Minibinder design against the chaperone SicA

This site on the chaperone SicA, from a Chlamydiota bacterium, posed the problem of covering a broad, mostly helical patch of nonpolar side chains while accommodating the charged groups in and around it. The starting binder had 67 residues and two helices. A structure prediction model generated every structure and binding outcome described here; none was measured.

Target sequence: MDRLKDLIAKLSRGEGPKDLESYLEDFVPNTLLKSNTLQEAYGVSRKEMSELYKKAYDYYQENRYDQSIVLFRFLVMLNPFVTKYWMGLGSSQQLLKQYEKALHSYAIWALLDGKNPAPHFQASECYAALANRVEGNKALKEALERTTNKPVYKQLREEVERCLQQQS

Starting binder sequence: METLEEKYDKAEKKFEKKFEKFFKKFMKSLKNGGEISEELFKELISVYGAYALSNIYFMAIIIKENR

Predicted structure:
């Protein structure tokens, strides 16, 4: 944690390594190929990650989406394999009307949690806000498929069906 | 000569381009039986590296603006 904080502080003052892009393009992939996350490489504890997540979640609950985005981006950078970080990031971006960025976050959420209809439904809302009816309709159909024969998703299925009727 | 904001914008665009390419290959791979090849996993890691760079510049901008 401290090494990463120091790097970011130096960059904010124009003092960072001159070849940062080249360094990170080699360091990050090599670290992950060794089955390490940046969390592990910088020695960020599970407790520290939990505290960061709690603060990001609290900002989100307080409708402070610009602040929650800061922390969720940090969380996904440290560990990109935790679905709730991408969900929180995408939701915060959507609520700030950053729909194209939210779509990227929801796509990664969907990739990590392939049977979950929720990221596809959230993507459909972003596409609707962007006036992209073709992709919005595709996303609704992907969500609908994932609700089939799953009572836990009954309410979501009904909402998706309602949205599809409005598209027709 | 590049500002911190220009570095961030460049890094973010690089991430978006790499992610779109990766995601298309990943969805095609899932249709073919669902195993992620070592090559496709290395592509995912490259996408993550680009995103990590954009996030580092993003954090530096936030610190600069709050000084």
């Amino acid at each position: 944690m401290d090494r990463l904080k120091d790097l970011i502080a130096k960059l904010s003052r124009g003092e960072g390594p001159k070849d940062l892009e080249s360094y990170l393009e080699d360091f990050v992939p090599n670290t992950l190929l060794k089955s390490n996350t940046l969390q592990e490489a910088y020695g960020v504890s599970r407790k520290e990650m939990s505290e960061l997540y709690k603060k990001a979640y609290d900002y989100y609950q307080e409708n402070r989406y610009d602040q929650s985005i800061v922390l969720f981006r940090f969380l996904v950078m440290l560990n990109p394999f935790v679905t709730k970080y991408w969900m929180g990031l995408g939701s915060s971006q959507q609520l700030l009307k950053q729909y194209e960025k939210a779509l990227h976050s929801y796509a990664i959420w969907a990739l990590l949690d392939g049977k979950n209809p929720a990221p596809h439904f959230q993507a459909s809302e972003c596409y609707a806000a962007l006036a992209n009816r073709v992709e919005g309709n595709k996303a609704l159909k992907e969500a609908l498929e994932r609700t089939t024969n799953k009572p836990v998703y009954k309410q979501l299925r009904e909402e998706v069906e309602r949205c599809l009727q409005q598209q027709s | 000569m590049e500002t911190l904001e220009e570095k961030y914008d460049k890094a973010e665009k690089k991430f978006e381009k790499k992610f779109e390419k990766f995601f298309k290959k990943f969805m095609k791979s899932l249709k073919n039986g669902g195993e992620i090849s070592e090559e496709l996993f290395k592509e995912l890691i490259s996408v993550y590296g680009a995103y990590a760079l954009s996030n580092i510049y993003f954090m530096a901008i936030i610190i600069k603006e709050n000084r």

Each mutant was made from the best design so far, called the working design, and compared with it. Mutated positions always belong to the binder.

1. M59->F had a positive predicted binding outlook. The methionine, in the second helix, had touched target I8 and V70. Phenylalanine kept both and added target R73, F74 and M77, so the ring probably filled a hydrophobic hollow more completely. This mutant became the working design.

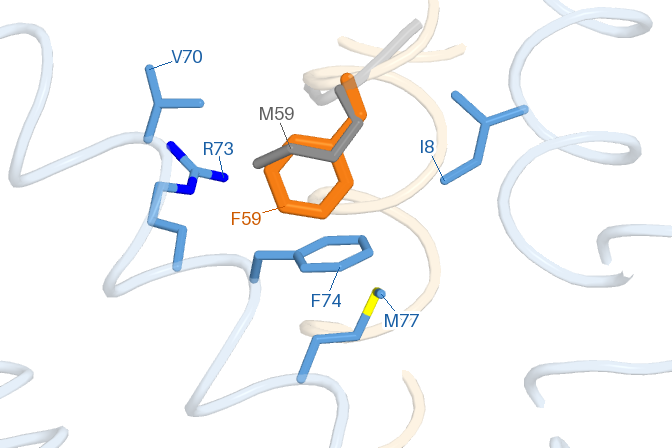
M59->F beside target I8, V70, R73, F74 and M77, with the old side chain gray, the new one orange and target residues blue. The close-ups each come from a single predicted structure, whose polar contacts are dashed; the discussion ignores those that don't recur across predictions.

2. Owing to A52->L, the predicted complex weakened sharply, and the model could not place the binder reliably. The alanine had rested against target V28 from the second helix, where leucine may have been too long to fit. The mutation was dropped.

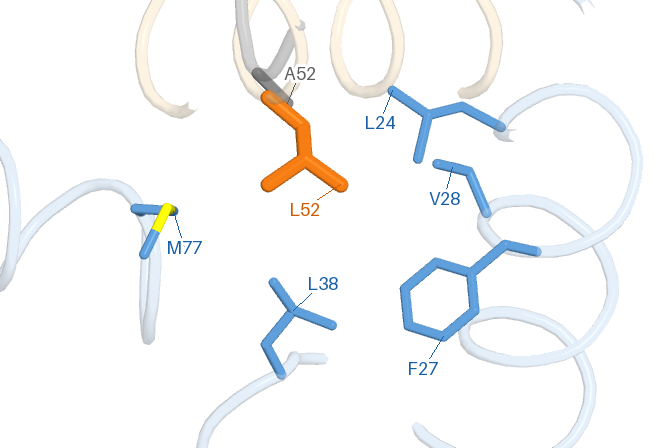
A52->L with target L24, F27, V28, L38 and M77.

3. F26->M and K64->E, applied together, yielded a looser predicted binder and were discarded. In the first helix, F26 had lain against target L111, which methionine only grazed. Position 64 was marginal to target S12 with either charge. Losing the ring was a plausible cause, though it was not tested alone.

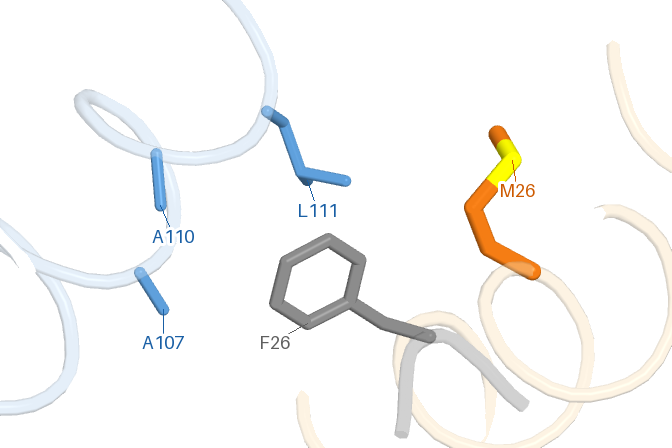
F26->M with target A107, A110 and L111.

4. Predicted binding after E16->D and L53->F was weaker, and neither was kept. Both acids at position 16 merely brushed target H104. L53 had met target L20, E21, L24 and E25, whereas phenylalanine retained only E21 and L24, suggesting that the flat ring fitted this surface less well.

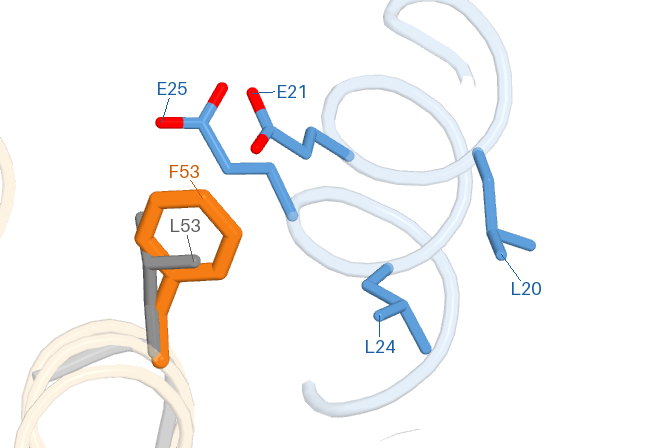
L53->F with target L20, E21, L24 and E25.

5. For I36->V, L40->N and S54->D, the predicted call was far worse, with no dependable binding arrangement. I36, in the loop between the helices, had touched target L111. L40 had no lasting target contact, and S54 only skimmed target R73. Trimming the loop contact or disturbing the binder's own packing could have contributed. All three were rejected.

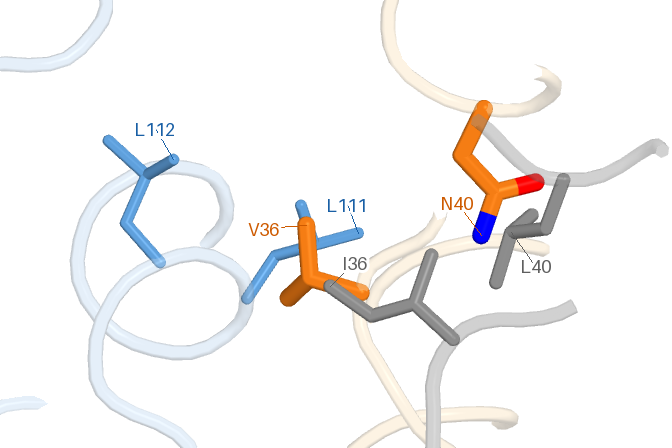
I36->V and L40->N, overlaid on the earlier design's pose, near target L111 and L112.

6. L44->Q with N55->V had a strongly negative predicted outlook and was set aside, its position on the target being uncertain. N55 had hydrogen-bonded to target R73 and lain against M77; valine's side chain could not make that bond. Glutamine also put a polar group near target L111, so either mutation might have been responsible.

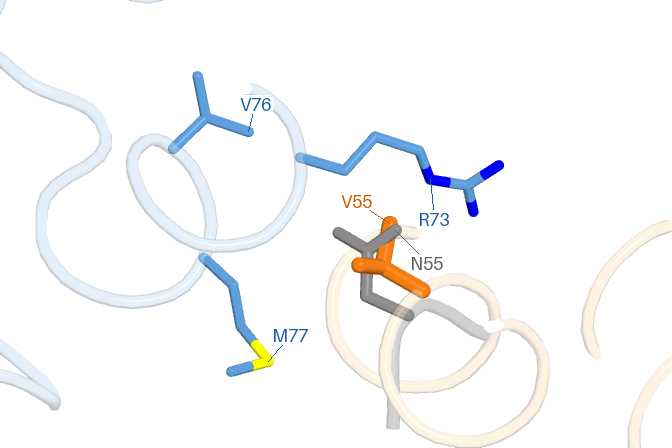
N55->V, overlaid on the earlier design's pose, with target R73, V76 and M77.

7. Owing to Y48->H, the predicted complex strengthened, giving a new working design. The tyrosine had contacted target V28, L32, M77 and P80 and hydrogen-bonded to the M77 backbone. Histidine kept L32 and P80 and gained W86 and I108, without that bond in this model. The smaller ring perhaps settled more easily between these residues.

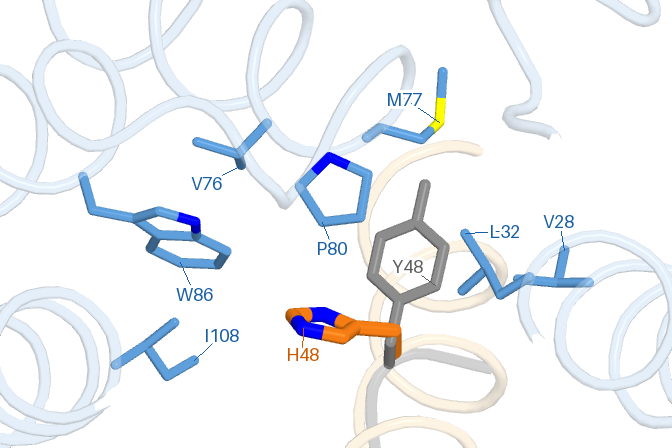
Y48->H with target V28, L32, M77, P80, W86 and I108.

8. E12->H and F26->I yielded a much looser predicted binder with no trustworthy placement, and were abandoned. E12 had formed a salt bridge with target R73, and F26 had covered target A110 and L111. The pair removed both a complementary charge and an aromatic surface, whose costs could not be separated.

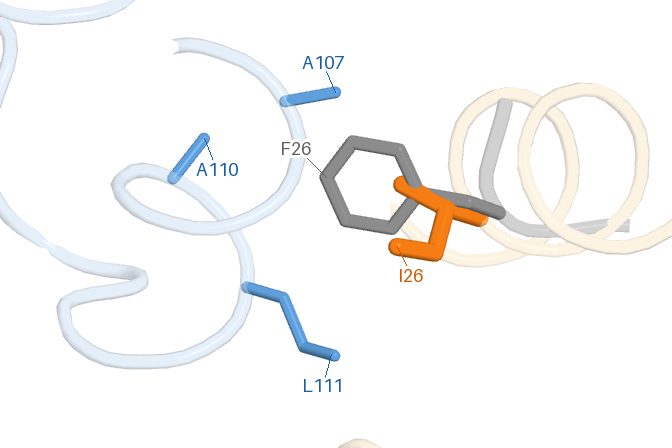
F26->I with target A107, A110 and L111.

9. Predicted binding after K14->P, E16->Q and K64->M was far weaker, and the model settled on no convincing complex. K14 had paired with target E25, while the other two positions were peripheral. Proline removed that charge and may have distorted the first helix, since it lacks a backbone amide hydrogen. The working design stood.

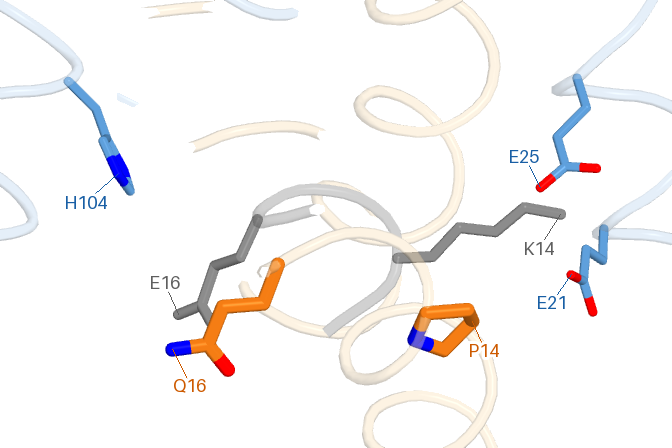
K14->P and E16->Q, overlaid on the earlier design's pose, with target E21, E25 and H104.

10. For F23->D and I56->L, the predicted call was better, and both were carried forward. Aspartate largely gave up the contact F23 had made with target A107. Leucine at 56 kept target M77 and exchanged L24 for L7, I8 and L20. Its different branching may have suited that nonpolar cluster, although neither mutation was isolated.

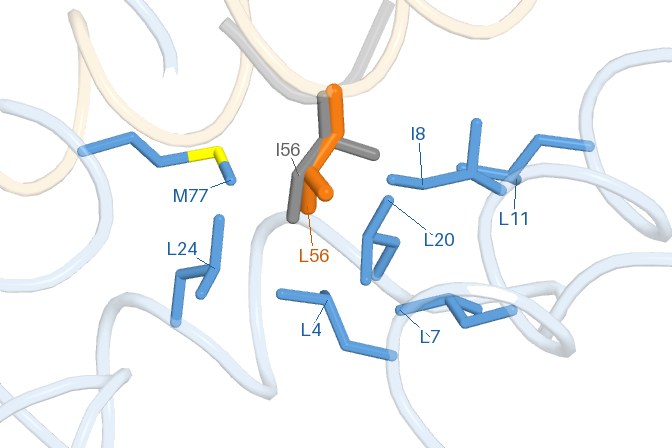
I56->L with target L7, I8, L20, L24 and M77.

11. A52->V had a neutral predicted outlook and was not adopted. Alanine had only skirted target L24, L38 and M77, while valine sat firmly against V28, L38 and M77. Elsewhere, binder F19 lost target I108. The space apparently admitted valine, unlike leucine, without a clear net benefit.

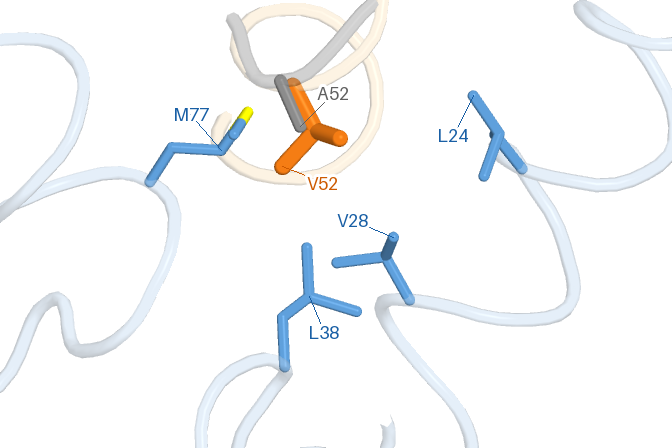
A52->V with target L24, V28, L38 and M77.

12. Owing to K42->E and F58->S, the predicted complex weakened greatly and lost any well-defined arrangement. K42 had no persistent target partner, but F58 had covered target V70 and R73. Serine was probably too small to replace that cover, and the charge reversal may have added to the loss. Neither was retained.

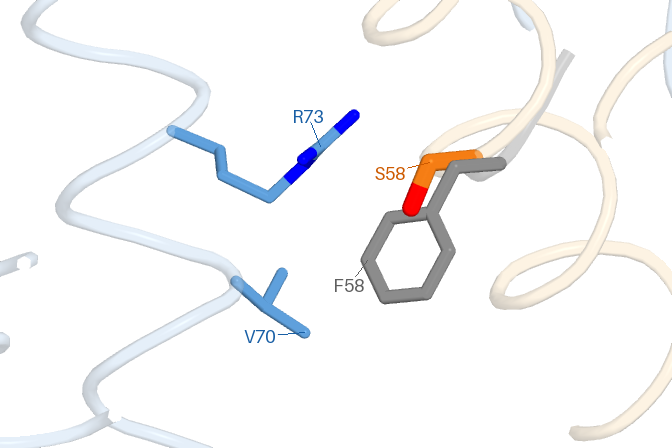
F58->S with target V70 and R73.

13. E12->Q and Y51->I yielded a far looser predicted binder, which could not be docked with confidence and was discarded. Glutamine lacked the charge that had paired E12 with target R73. Isoleucine removed the ring that Y51 had laid against target V76 and W86. Either loss could have mattered.

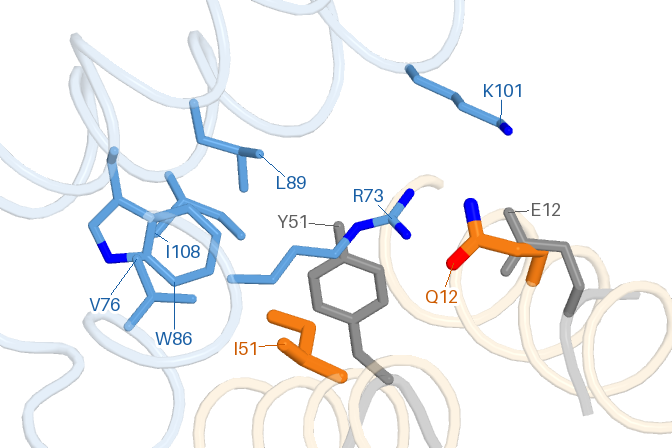
Y51->I and E12->Q with target R73, V76, W86 and I108.

14. Predicted binding after G49->A was about the same, so the working design stayed. Glycine had only just reached target L24. The added methyl met target V28 and P29, but binder F26 lost target A110, possibly offsetting that small gain.

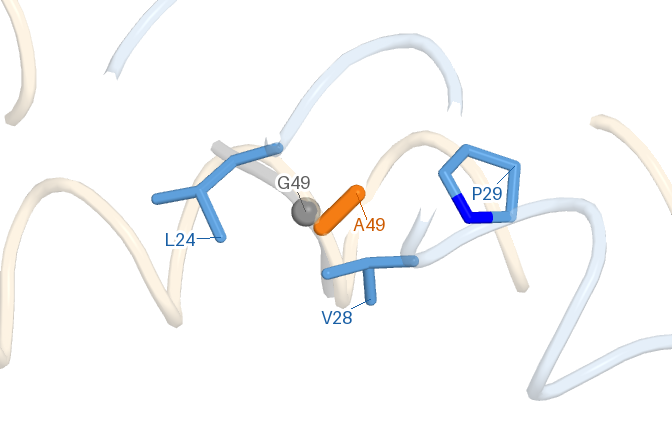
G49->A with target L24, V28 and P29.

15. For E20->K and L44->F, the predicted call was far better, and the pair entered the working design. Position 20 had no consistent target contact before or after. L44 had reached only target L111, whereas phenylalanine spanned F81, I108 and L111. Greater nonpolar burial was the likelier explanation, though a contribution from the charge change remained possible.

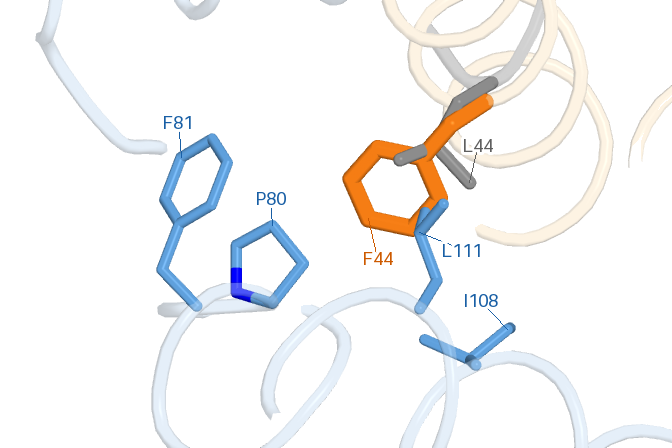
L44->F with target P80, F81, I108 and L111.

16. E16->D had a neutral predicted outlook and was left out. Either acid made only glancing contact with target H104, so length seemed unimportant here. This pointed toward L53->F as the cause in mutant 4, albeit in a different background.

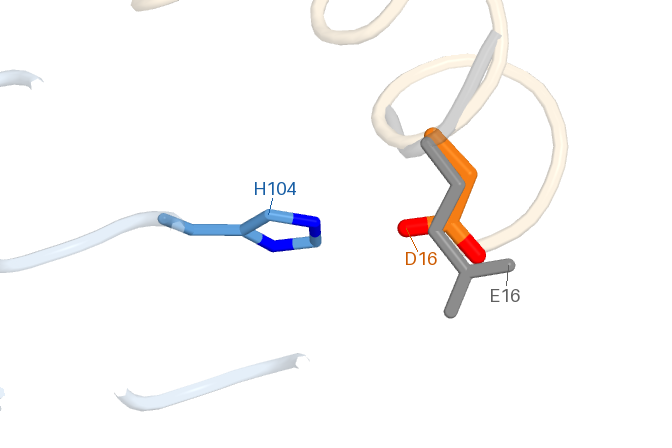
E16->D with target H104.

17. Owing to F58->S, the predicted complex weakened, and phenylalanine was retained. Serine hydrogen-bonded to target R73 but surrendered the ring's packing against V70 and R73. The salt bridge from binder E12 to target R73 also disappeared, as did binder N55's contact with target M77. The new bond apparently could not repay these losses.

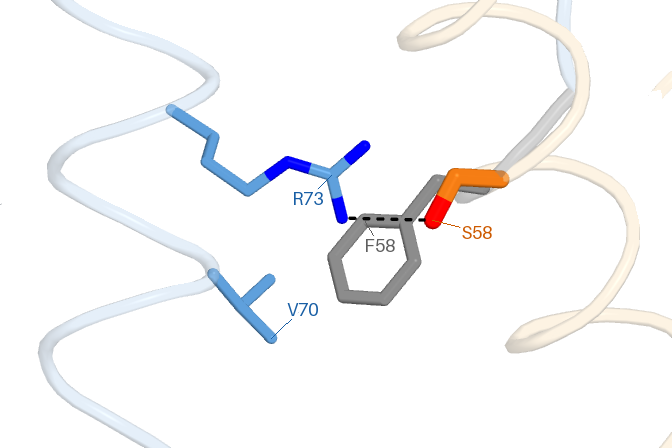
F58->S with target V70 and R73.

18. I45->A, G49->A and A52->V yielded a tighter predicted binder and were adopted. A45 kept target P29 and L32 but released L33. Replacing residues that had scarcely touched the target, A49 met target V28 and P29, and V52 met L24, V28, L38 and M77. These two mutations had been neutral singly in an earlier background, so shrinking position 45 may have let them seat better, but I45->A was never tested alone.

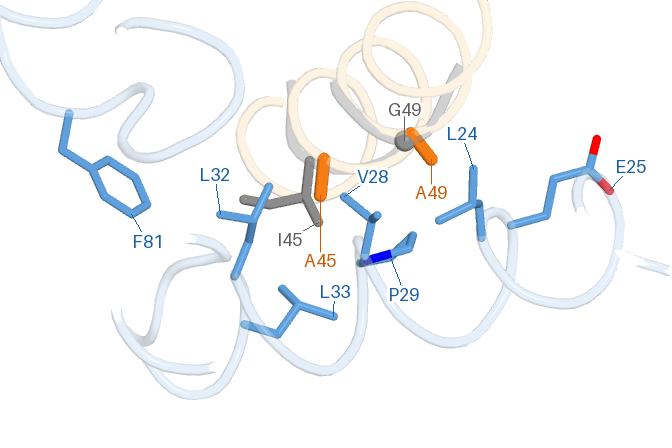
I45->A and G49->A with target L24, V28, P29, L32 and L33.

Mutant 18 was the best overall, with a confidently modelled interface and far better predicted binding than the start. It carried E20->K, F23->D, L44->F, I45->A, Y48->H, G49->A, A52->V, I56->L and M59->F.

Final binder sequence: METLEEKYDKAEKKFEKKFKKFDKKFMKSLKNGGEISEELFKEFASVHAAYVLSNLYFFAIIIKENR

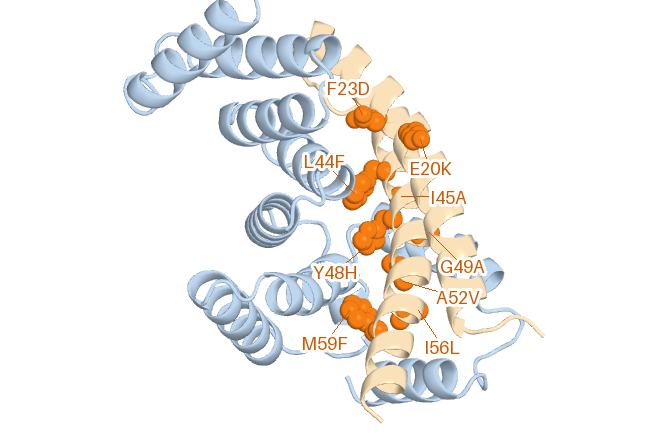
The final complex, with the target pale blue, the binder pale orange and side chains that differ from the start as orange spheres.

The predictions favored a closely fitted, largely nonpolar second helix. The clearest preferences were for binder F59 among target I8, V70, F74 and M77, F58 over target V70 and R73, and the compact H48 ring beside target L32 and P80. Combined mutations also supported binder F44 against target I108 and L111, leucines at 53 and 56, and small side chains at 45, 49 and 52 around target V28 and P29.

With less direct evidence, they favored keeping binder F26 on target L111, Y51 on target W86, the N55 hydrogen bond to target R73, and K14 near target E21 and E25. Both mutants replacing binder E12 fared badly in the models, although each carried another mutation and its salt bridge was absent from the final complex. The predictions argued against leucine at binder position 52 and serine at 58 and, more tentatively, against a ring at 53 or proline in the first helix.